# Side chains at an antibody interface with galt-1

The surface this antibody covered on galt-1, a beta-1,4-galactosyltransferase from Caenorhabditis elegans, was a patch of loops with some helix and strand. It mixed hydrophobic side chains with acidic and basic ones. Every structure and binding effect described here was computed rather than measured.

Target sequence: KMSICVPALFGNGYDAKRIVEFIELNTLQGIEKIYIYTNQKELDGSMKKTLKYYSDNHKITLIDYTLPFREDGVWYHGQLATVTDCLLRNTGITKYTFFNDFDEFFVPVIKSRTLFETISGLFEDPTIGSQRTALKYINAKIKSAPYSLKNIVSEKRIETRFTKCVVRPEMVFEQGIHHTSRVIQDNYKTVSHGGSLLRVYHYKDK

Starting antibody Fv: VH: QVQLVESGGGVVQPGRSLRLSCAASGFTFSSYFMNWVRQAPGKGLEWVAVIWHEGDEEYYADSVEGRFTISRDNSKNTLYLQMNGLRAEDTAVYYCARELYEGDLEFDYWGQGTLVTVSS VL: EIVLTQSPDFQSVTPKEKVTITCRASQTISSYLHWYQQKPDQSPKLLIKRASESFSGVPSRFSGSGSGTDFTLTINSLEAEDAAAYYCHQQVNYPYTFGPGTKVDIK

Modelled complex:
Amino acid sequence: KMSICVPALFGNGYDAKRIVEFIELNTLQGIEKIYIYTNQKELDGSMKKTLKYYSDNHKITLIDYTLPFREDGVWYHGQLATVTDCLLRNTGITKYTFFNDFDEFFVPVIKSRTLFETISGLFEDPTIGSQRTALKYINAKIKSAPYSLKNIVSEKRIETRFTKCVVRPEMVFEQGIHHTSRVIQDNYKTVSHGGSLLRVYHYKDK
Amino acid sequence: QVQLVESGGGVVQPGRSLRLSCAASGFTFSSYFMNWVRQAPGKGLEWVAVIWHEGDEEYYADSVEGRFTISRDNSKNTLYLQMNGLRAEDTAVYYCARELYEGDLEFDYWGQGTLVTVSS
Amino acid sequence: EIVLTQSPDFQSVTPKEKVTITCRASQTISSYLHWYQQKPDQSPKLLIKRASESFSGVPSRFSGSGSGTDFTLTINSLEAEDAAAYYCHQQVNYPYTFGPGTKVDIK
Repeated sequence: KMSICVPALFGNGYDAKRIVEFIELNTLQGIEKIYIYTNQKELDGSMKKTLKYYSDNHKITLIDYTLPFREDGVWYHGQLATVTDCLLRNTGITKYTFFNDFDEFFVPVIKSRTLFETISGLFEDPTIGSQRTALKYINAKIKSAPYSLKNIVSEKRIETRFTKCVVRPEMVFEQGIHHTSRVIQDNYKTVSHGGSLLRVYHYKDK
Repeated sequence: QVQLVESGGGVVQPGRSLRLSCAASGFTFSSYFMNWVRQAPGKGLEWVAVIWHEGDEEYYADSVEGRFTISRDNSKNTLYLQMNGLRAEDTAVYYCARELYEGDLEFDYWGQGTLVTVSS
Repeated sequence: EIVLTQSPDFQSVTPKEKVTITCRASQTISSYLHWYQQKPDQSPKLLIKRASESFSGVPSRFSGSGSGTDFTLTINSLEAEDAAAYYCHQQVNYPYTFGPGTKVDIK
């Protein structure tokens, strides 16, 4: 029903606790598969062990993303390639696919509704291929599940320039990091959601 | 019985400030989003601002952002609107309305309104 | 910002006749549209939520329909007490917006 595509795991900004939190909390929200692209040469042993555990338990699909060339010449460290590959892996299989980073969570505003119910409501119009959602920064260190984000203090302003998308994969031709670039037919739509029903929380390190 | 009673309206000169209050009773105030909606004389409804149930998030119409501040005191069951830098175009009846976020975000109950007149 | 338009601006209607009011959104809002009634010198009251769902206590002569960008409020048999302004309202995106209103009078 729902999946998450995460771009290449880059650098060492994520510890094992953060990855466990990400996978477990999204699974609780009803996410059935998380696609993770990683340059395994850059992962420490703790991180490799954590990802293998979840892969072996069928919570994630881990894809080795190791370029045969120097990475400096590839735009934005190859994230557009992983986004495109992940879109294609979900086309015809997954109803709704989210594109977000490990420090970002899509959360229903209405706490009595599941993520799936919220997304289904936003996609009631069958011509909508993509919902572009503005994100809200969280400045405090977070030890609890994003599932409880409804009670956590966030920044006052919504960031509208660095949005994240949830899509119907079969209706998208070209997906970017912050937007859907092209849908497959002219009568399909990309729309922006202004945060009354669905939020993206972005957790900043201090 | 659900009741919302606005107060604090009056006549004020341009550039001055005014604070509106909305006293709530007959329901669990802290379980609802609260909104201000205004209506200029003879005109339609214009949404002004919302504050979420814990007071943690606020959103404003472009016409008032930076000048108005919505706030709430859940211990006093009271919603507030601080209006700074008032202009003639802010002249309106101001309503408070509760938003049922566990439903479909509808404004199910409104107060009777309080009139703000901005004139020199 | 999602702009809502309403048609007509004004109707003068014979009692017991059908009234139709349309609301159009500048982008799809799925079914997240509400209708409010405001009688002279009164505050607004909720009539229809989520495009088609009647609020508690609303007479059965009121109905709503539509989704996406085009929405309709219908009063099947106008009563004298229905003389009012009618507003559509979206809350999919902040800022929330209202239509400009439709005034309905009794001939």

Residues are numbered sequentially along each chain, not by an antibody scheme. Each variant made one edit to the template, meaning the best design up to that point.

1. For the light-chain Y32T variant, predicted affinity fell far below that of the template. In CDR-L1, the tyrosine had rested against target G121 and L197. With threonine, the antibody could not be placed reliably on the target, so there were no new contacts to interpret. A small side chain probably could not cover the surface that the ring had. Tyrosine stayed.

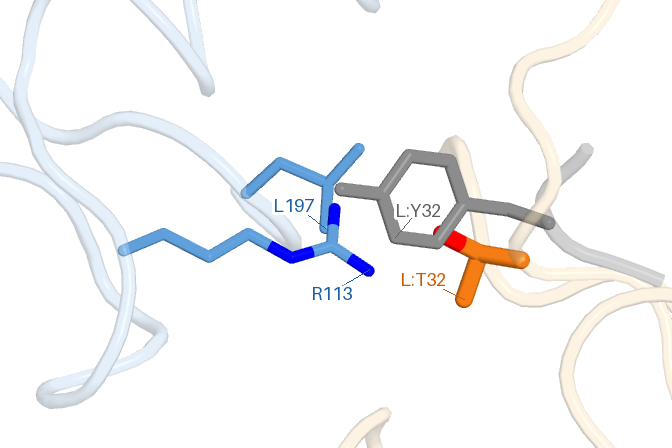
Light-chain Y32T near target R113 and L197, with the old binder laid onto the new pose, the old side chain gray, the new one orange and target residues blue. Each close-up shows one of several predicted models, with close polar atoms joined by dashes; some don't hold up in repeat predictions, and the text doesn't count them.

2. With light-chain V92Y, predicted binding improved. This CDR-L3 valine had used its backbone to hydrogen-bond with target H193 and S196. Tyrosine kept the S196 bond, lay against target L122 and L197, and hydrogen-bonded to the L122 backbone. A long aromatic side chain with a polar tip seemed well suited to these leucines, although heavy-chain contacts shifted too. The variant became the template.

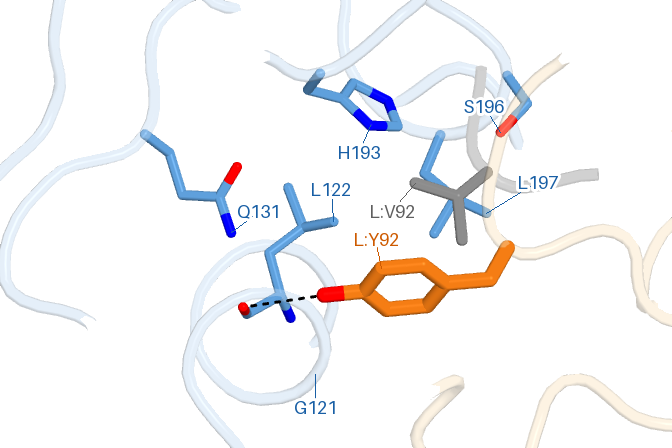
Light-chain V92Y with target G121, L122, Q131, H193, S196 and L197.

3. The predicted affinity conferred by heavy-chain Y101I roughly equaled that of the template. Both residues, in CDR-H3, touched target K111 and formed a backbone-to-backbone hydrogen bond with it, which suggested that the ring was dispensable. Neighboring heavy-chain E102 lost its salt bridge to the same lysine. The edit was not kept.

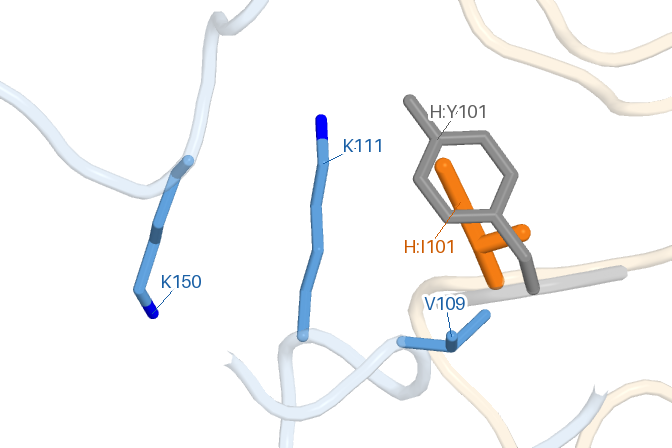
Heavy-chain Y101I with target V109, K111 and K150.

4. According to the prediction, the light-chain Q91Y variant bound better than the template. The CDR-L3 glutamine had made a backbone hydrogen bond to target S196. Tyrosine instead leaned on target I110 and hydrogen-bonded to target R113, which light-chain Y32 now also engaged. The gain may have come from a side chain able to meet both a hydrophobic residue and a charged one. This edit was carried forward.

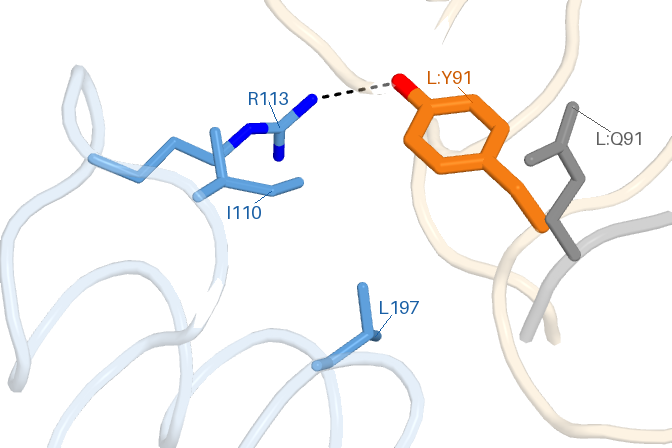
Light-chain Q91Y with target I110, R113 and L197.

5. Engineering in light-chain T28H was predicted to leave the antibody an essentially unchanged partner. In CDR-L1, threonine had touched target E124 and D125 and hydrogen-bonded to E124. Histidine touched both but lacked the bond. Being mostly uncharged at neutral pH, it probably offered these acidic residues little extra attraction. The template stood.

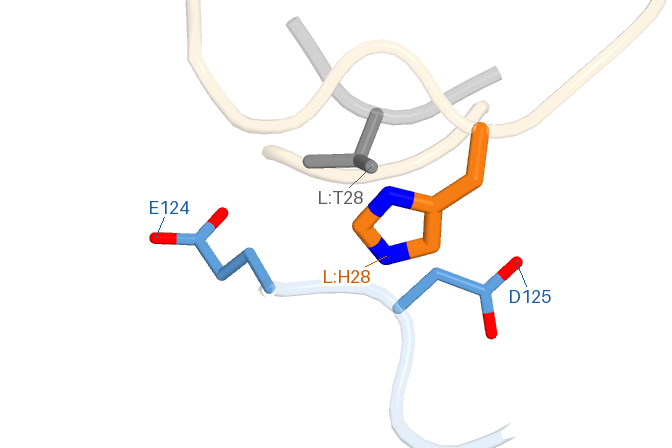
Light-chain T28H with target E124 and D125.

6. For the heavy-chain E57W variant, computed affinity stayed about level with the template. The CDR-H2 glutamate had formed salt bridges with target K136 and R199, whereas tryptophan simply lay against them. That packing, along with a new salt bridge from heavy-chain E54 to target K156, may have offset the lost charge pairing. Glutamate was retained.

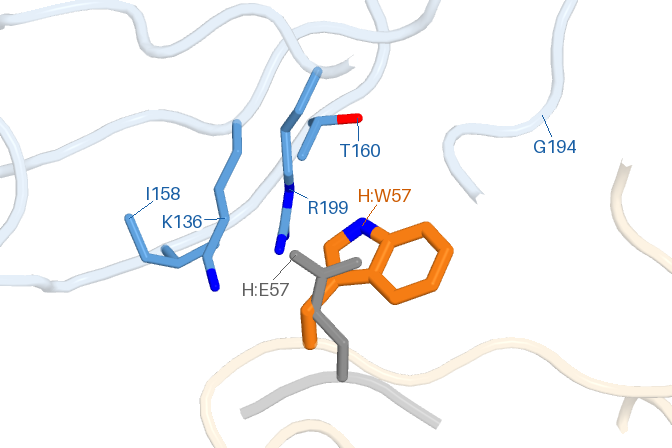
Heavy-chain E57W with target K136, I158, T160, G194 and R199.

7. With light-chain T28R, modeled binding improved. Arginine preserved threonine's contact with target E124 and D125 but replaced the hydrogen bond to E124 with a salt bridge. Histidine had touched the same residues without benefit, so a full positive charge was the likely advantage, though the heavy chain also regained contacts with target K111. The edit joined light-chain V92Y and Q91Y in the template.

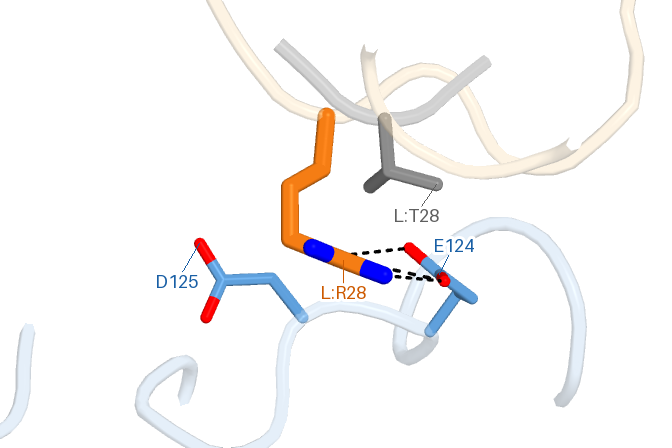
Light-chain T28R with target E124 and D125.

8. The affinity computed for heavy-chain G103N about matched that of the template. Glycine and asparagine both hydrogen-bonded to target S112 through the CDR-H3 backbone, and the added amide found no partner on the target. Heavy-chain E102 lost its hold on target K111 while CDR-H2 picked up contacts. The edit was set aside.

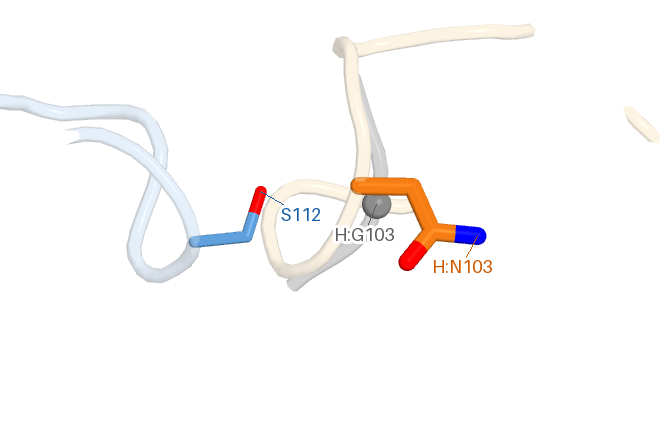
Heavy-chain G103N with target S112.

9. The heavy-chain G103V variant was predicted to bind much as the template did. Valine maintained the backbone bond to target S112. Next door, heavy-chain E102 gained backbone hydrogen bonding to that serine but gave up its salt bridge to target K111, perhaps an even trade. The template was unchanged.

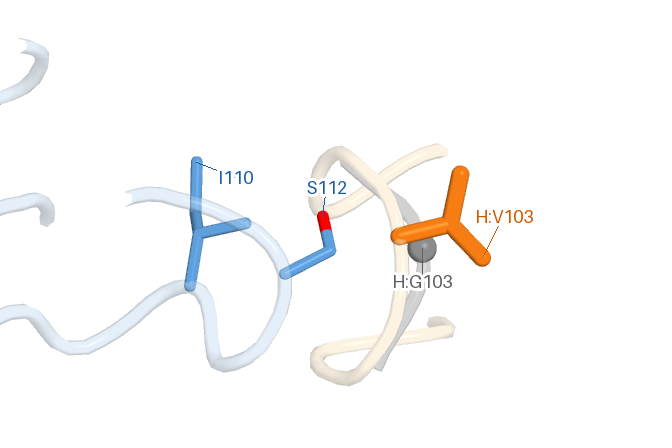
Heavy-chain G103V with target I110 and S112.

10. With light-chain R50E built in, the antibody was expected to be about as tight a partner as before. The CDR-L2 arginine had sat against target R113, positive beside positive, and glutamate turned that into a salt bridge. However, heavy-chain Y101 and G103 lost backbone bonds to target K111 and S112, which may have canceled the benefit of matching the charges. Arginine remained.

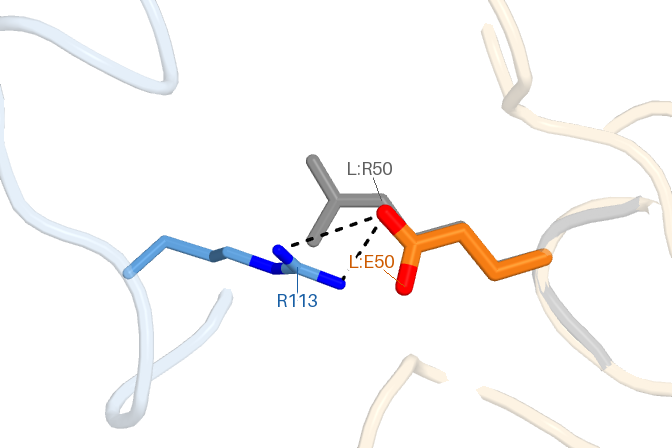
Light-chain R50E with target R113.

11. For the heavy-chain G103T variant, predicted affinity rose slightly above that of the template. Threonine kept glycine's backbone bond to target S112, and heavy-chain E102 gained the same backbone bonding seen with valine, another beta-branched residue. This time its salt bridge to target K111 survived, as it had not with valine or asparagine. That combination might explain the small gain, and the edit entered the template.

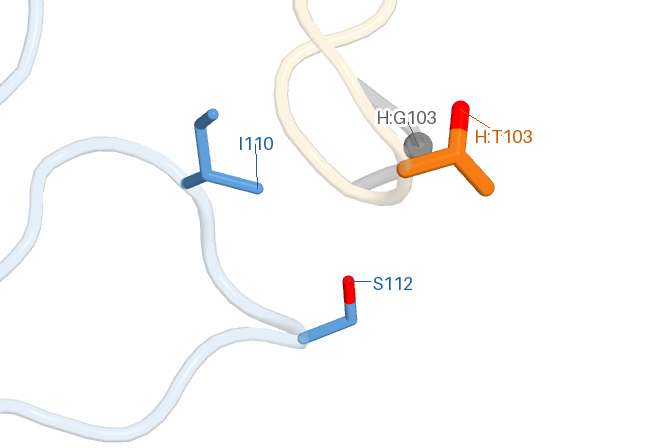
Heavy-chain G103T with target I110 and S112.

12. With heavy-chain D56E, predicted binding held steady. The CDR-H2 aspartate had made a salt bridge to target K136 and a hydrogen bond to target S154. The longer glutamate instead met target I152 and R157, bonding backbone to backbone with the latter. The loop apparently had alternative arrangements of similar worth. Aspartate stayed.

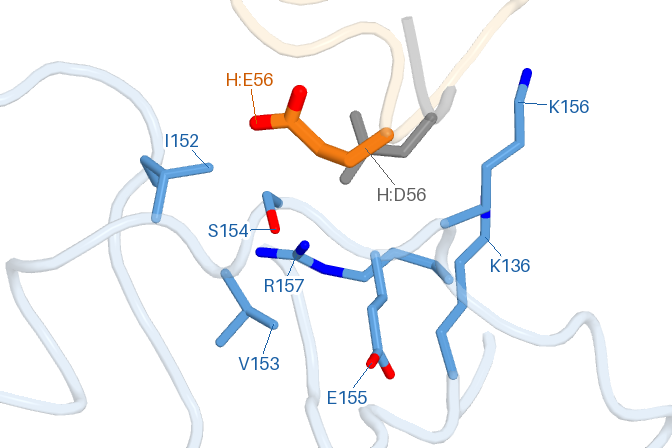
Heavy-chain D56E with target K136 and the stretch from I152 to R157.

13. The modeled affinity conferred by heavy-chain D104Q was close to the template's. Aspartate in this CDR-H3 position had formed a salt bridge with target R113, while glutamine only grazed that residue and target I110. Either the bridge contributed little, or a new one between heavy-chain E57 and target R157 compensated. The edit was not adopted.

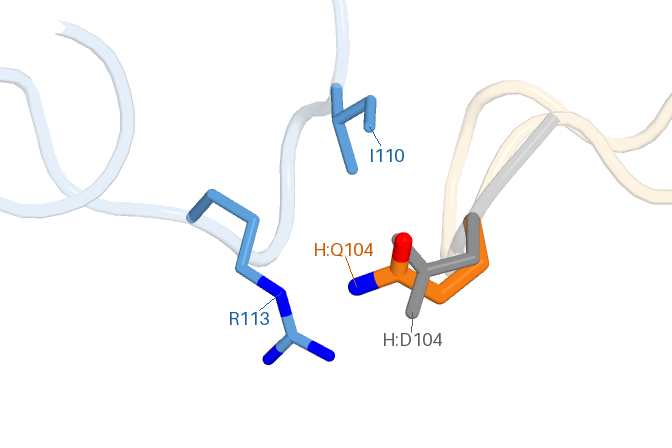
Heavy-chain D104Q with target I110 and R113.

14. According to the prediction, the heavy-chain L105Y variant bound far worse than the template. The CDR-H3 leucine had nestled against target I110, and tyrosine yielded no trustworthy model of the complex. Its larger, more polar side chain may not have fit, but no contacts were available to confirm this. Leucine was kept.

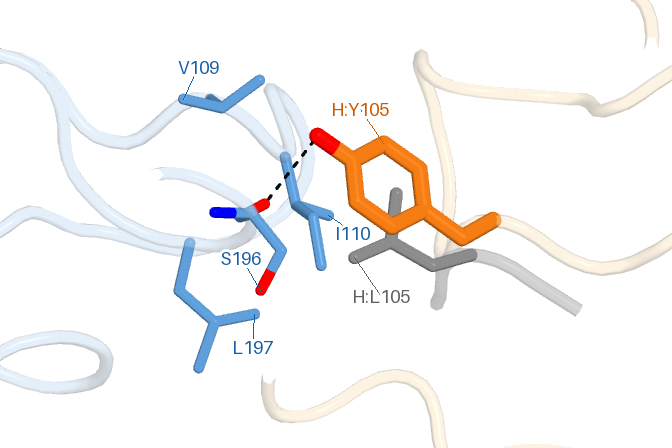
Heavy-chain L105Y with target V109, I110, S196 and L197.

The best design overall was variant 11, carrying light-chain T28R, Q91Y and V92Y together with heavy-chain G103T. It was predicted to bind far better than the starting antibody, and its interface was modeled with confidence.

Final sequence: VH: QVQLVESGGGVVQPGRSLRLSCAASGFTFSSYFMNWVRQAPGKGLEWVAVIWHEGDEEYYADSVEGRFTISRDNSKNTLYLQMNGLRAEDTAVYYCARELYETDLEFDYWGQGTLVTVSS VL: EIVLTQSPDFQSVTPKEKVTITCRASQRISSYLHWYQQKPDQSPKLLIKRASESFSGVPSRFSGSGSGTDFTLTINSLEAEDAAAYYCHQYYNYPYTFGPGTKVDIK

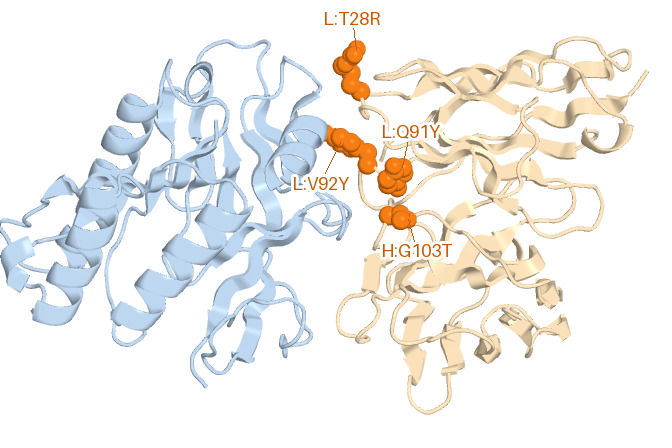
The final complex, with the target pale blue, the antibody pale orange and side chains that differ from the start shown as orange spheres.

Against this target, the predictions favored tyrosines at light-chain 32 and 92, covering the surface around target G121, L122 and L197. They also favored tyrosine at light-chain 91, though its role was less clear, since it showed only a backbone bond to target S196 in the final model. Arginine was preferred at light-chain 28, opposite acidic target E124, and leucine at heavy-chain 105, against target I110. Heavy-chain 101 to 103 held target K111 and S112 largely through backbone bonds and tolerated the replacements tried, with a slight preference for threonine at 103.

Salt bridges alone were a poor guide, as adding one at light-chain 50 or removing them at heavy-chain 56, 57 or 104 left predicted binding about the same. The edits to avoid were at hydrophobic contacts: shrinking light-chain Y32 to threonine and enlarging heavy-chain L105 to tyrosine.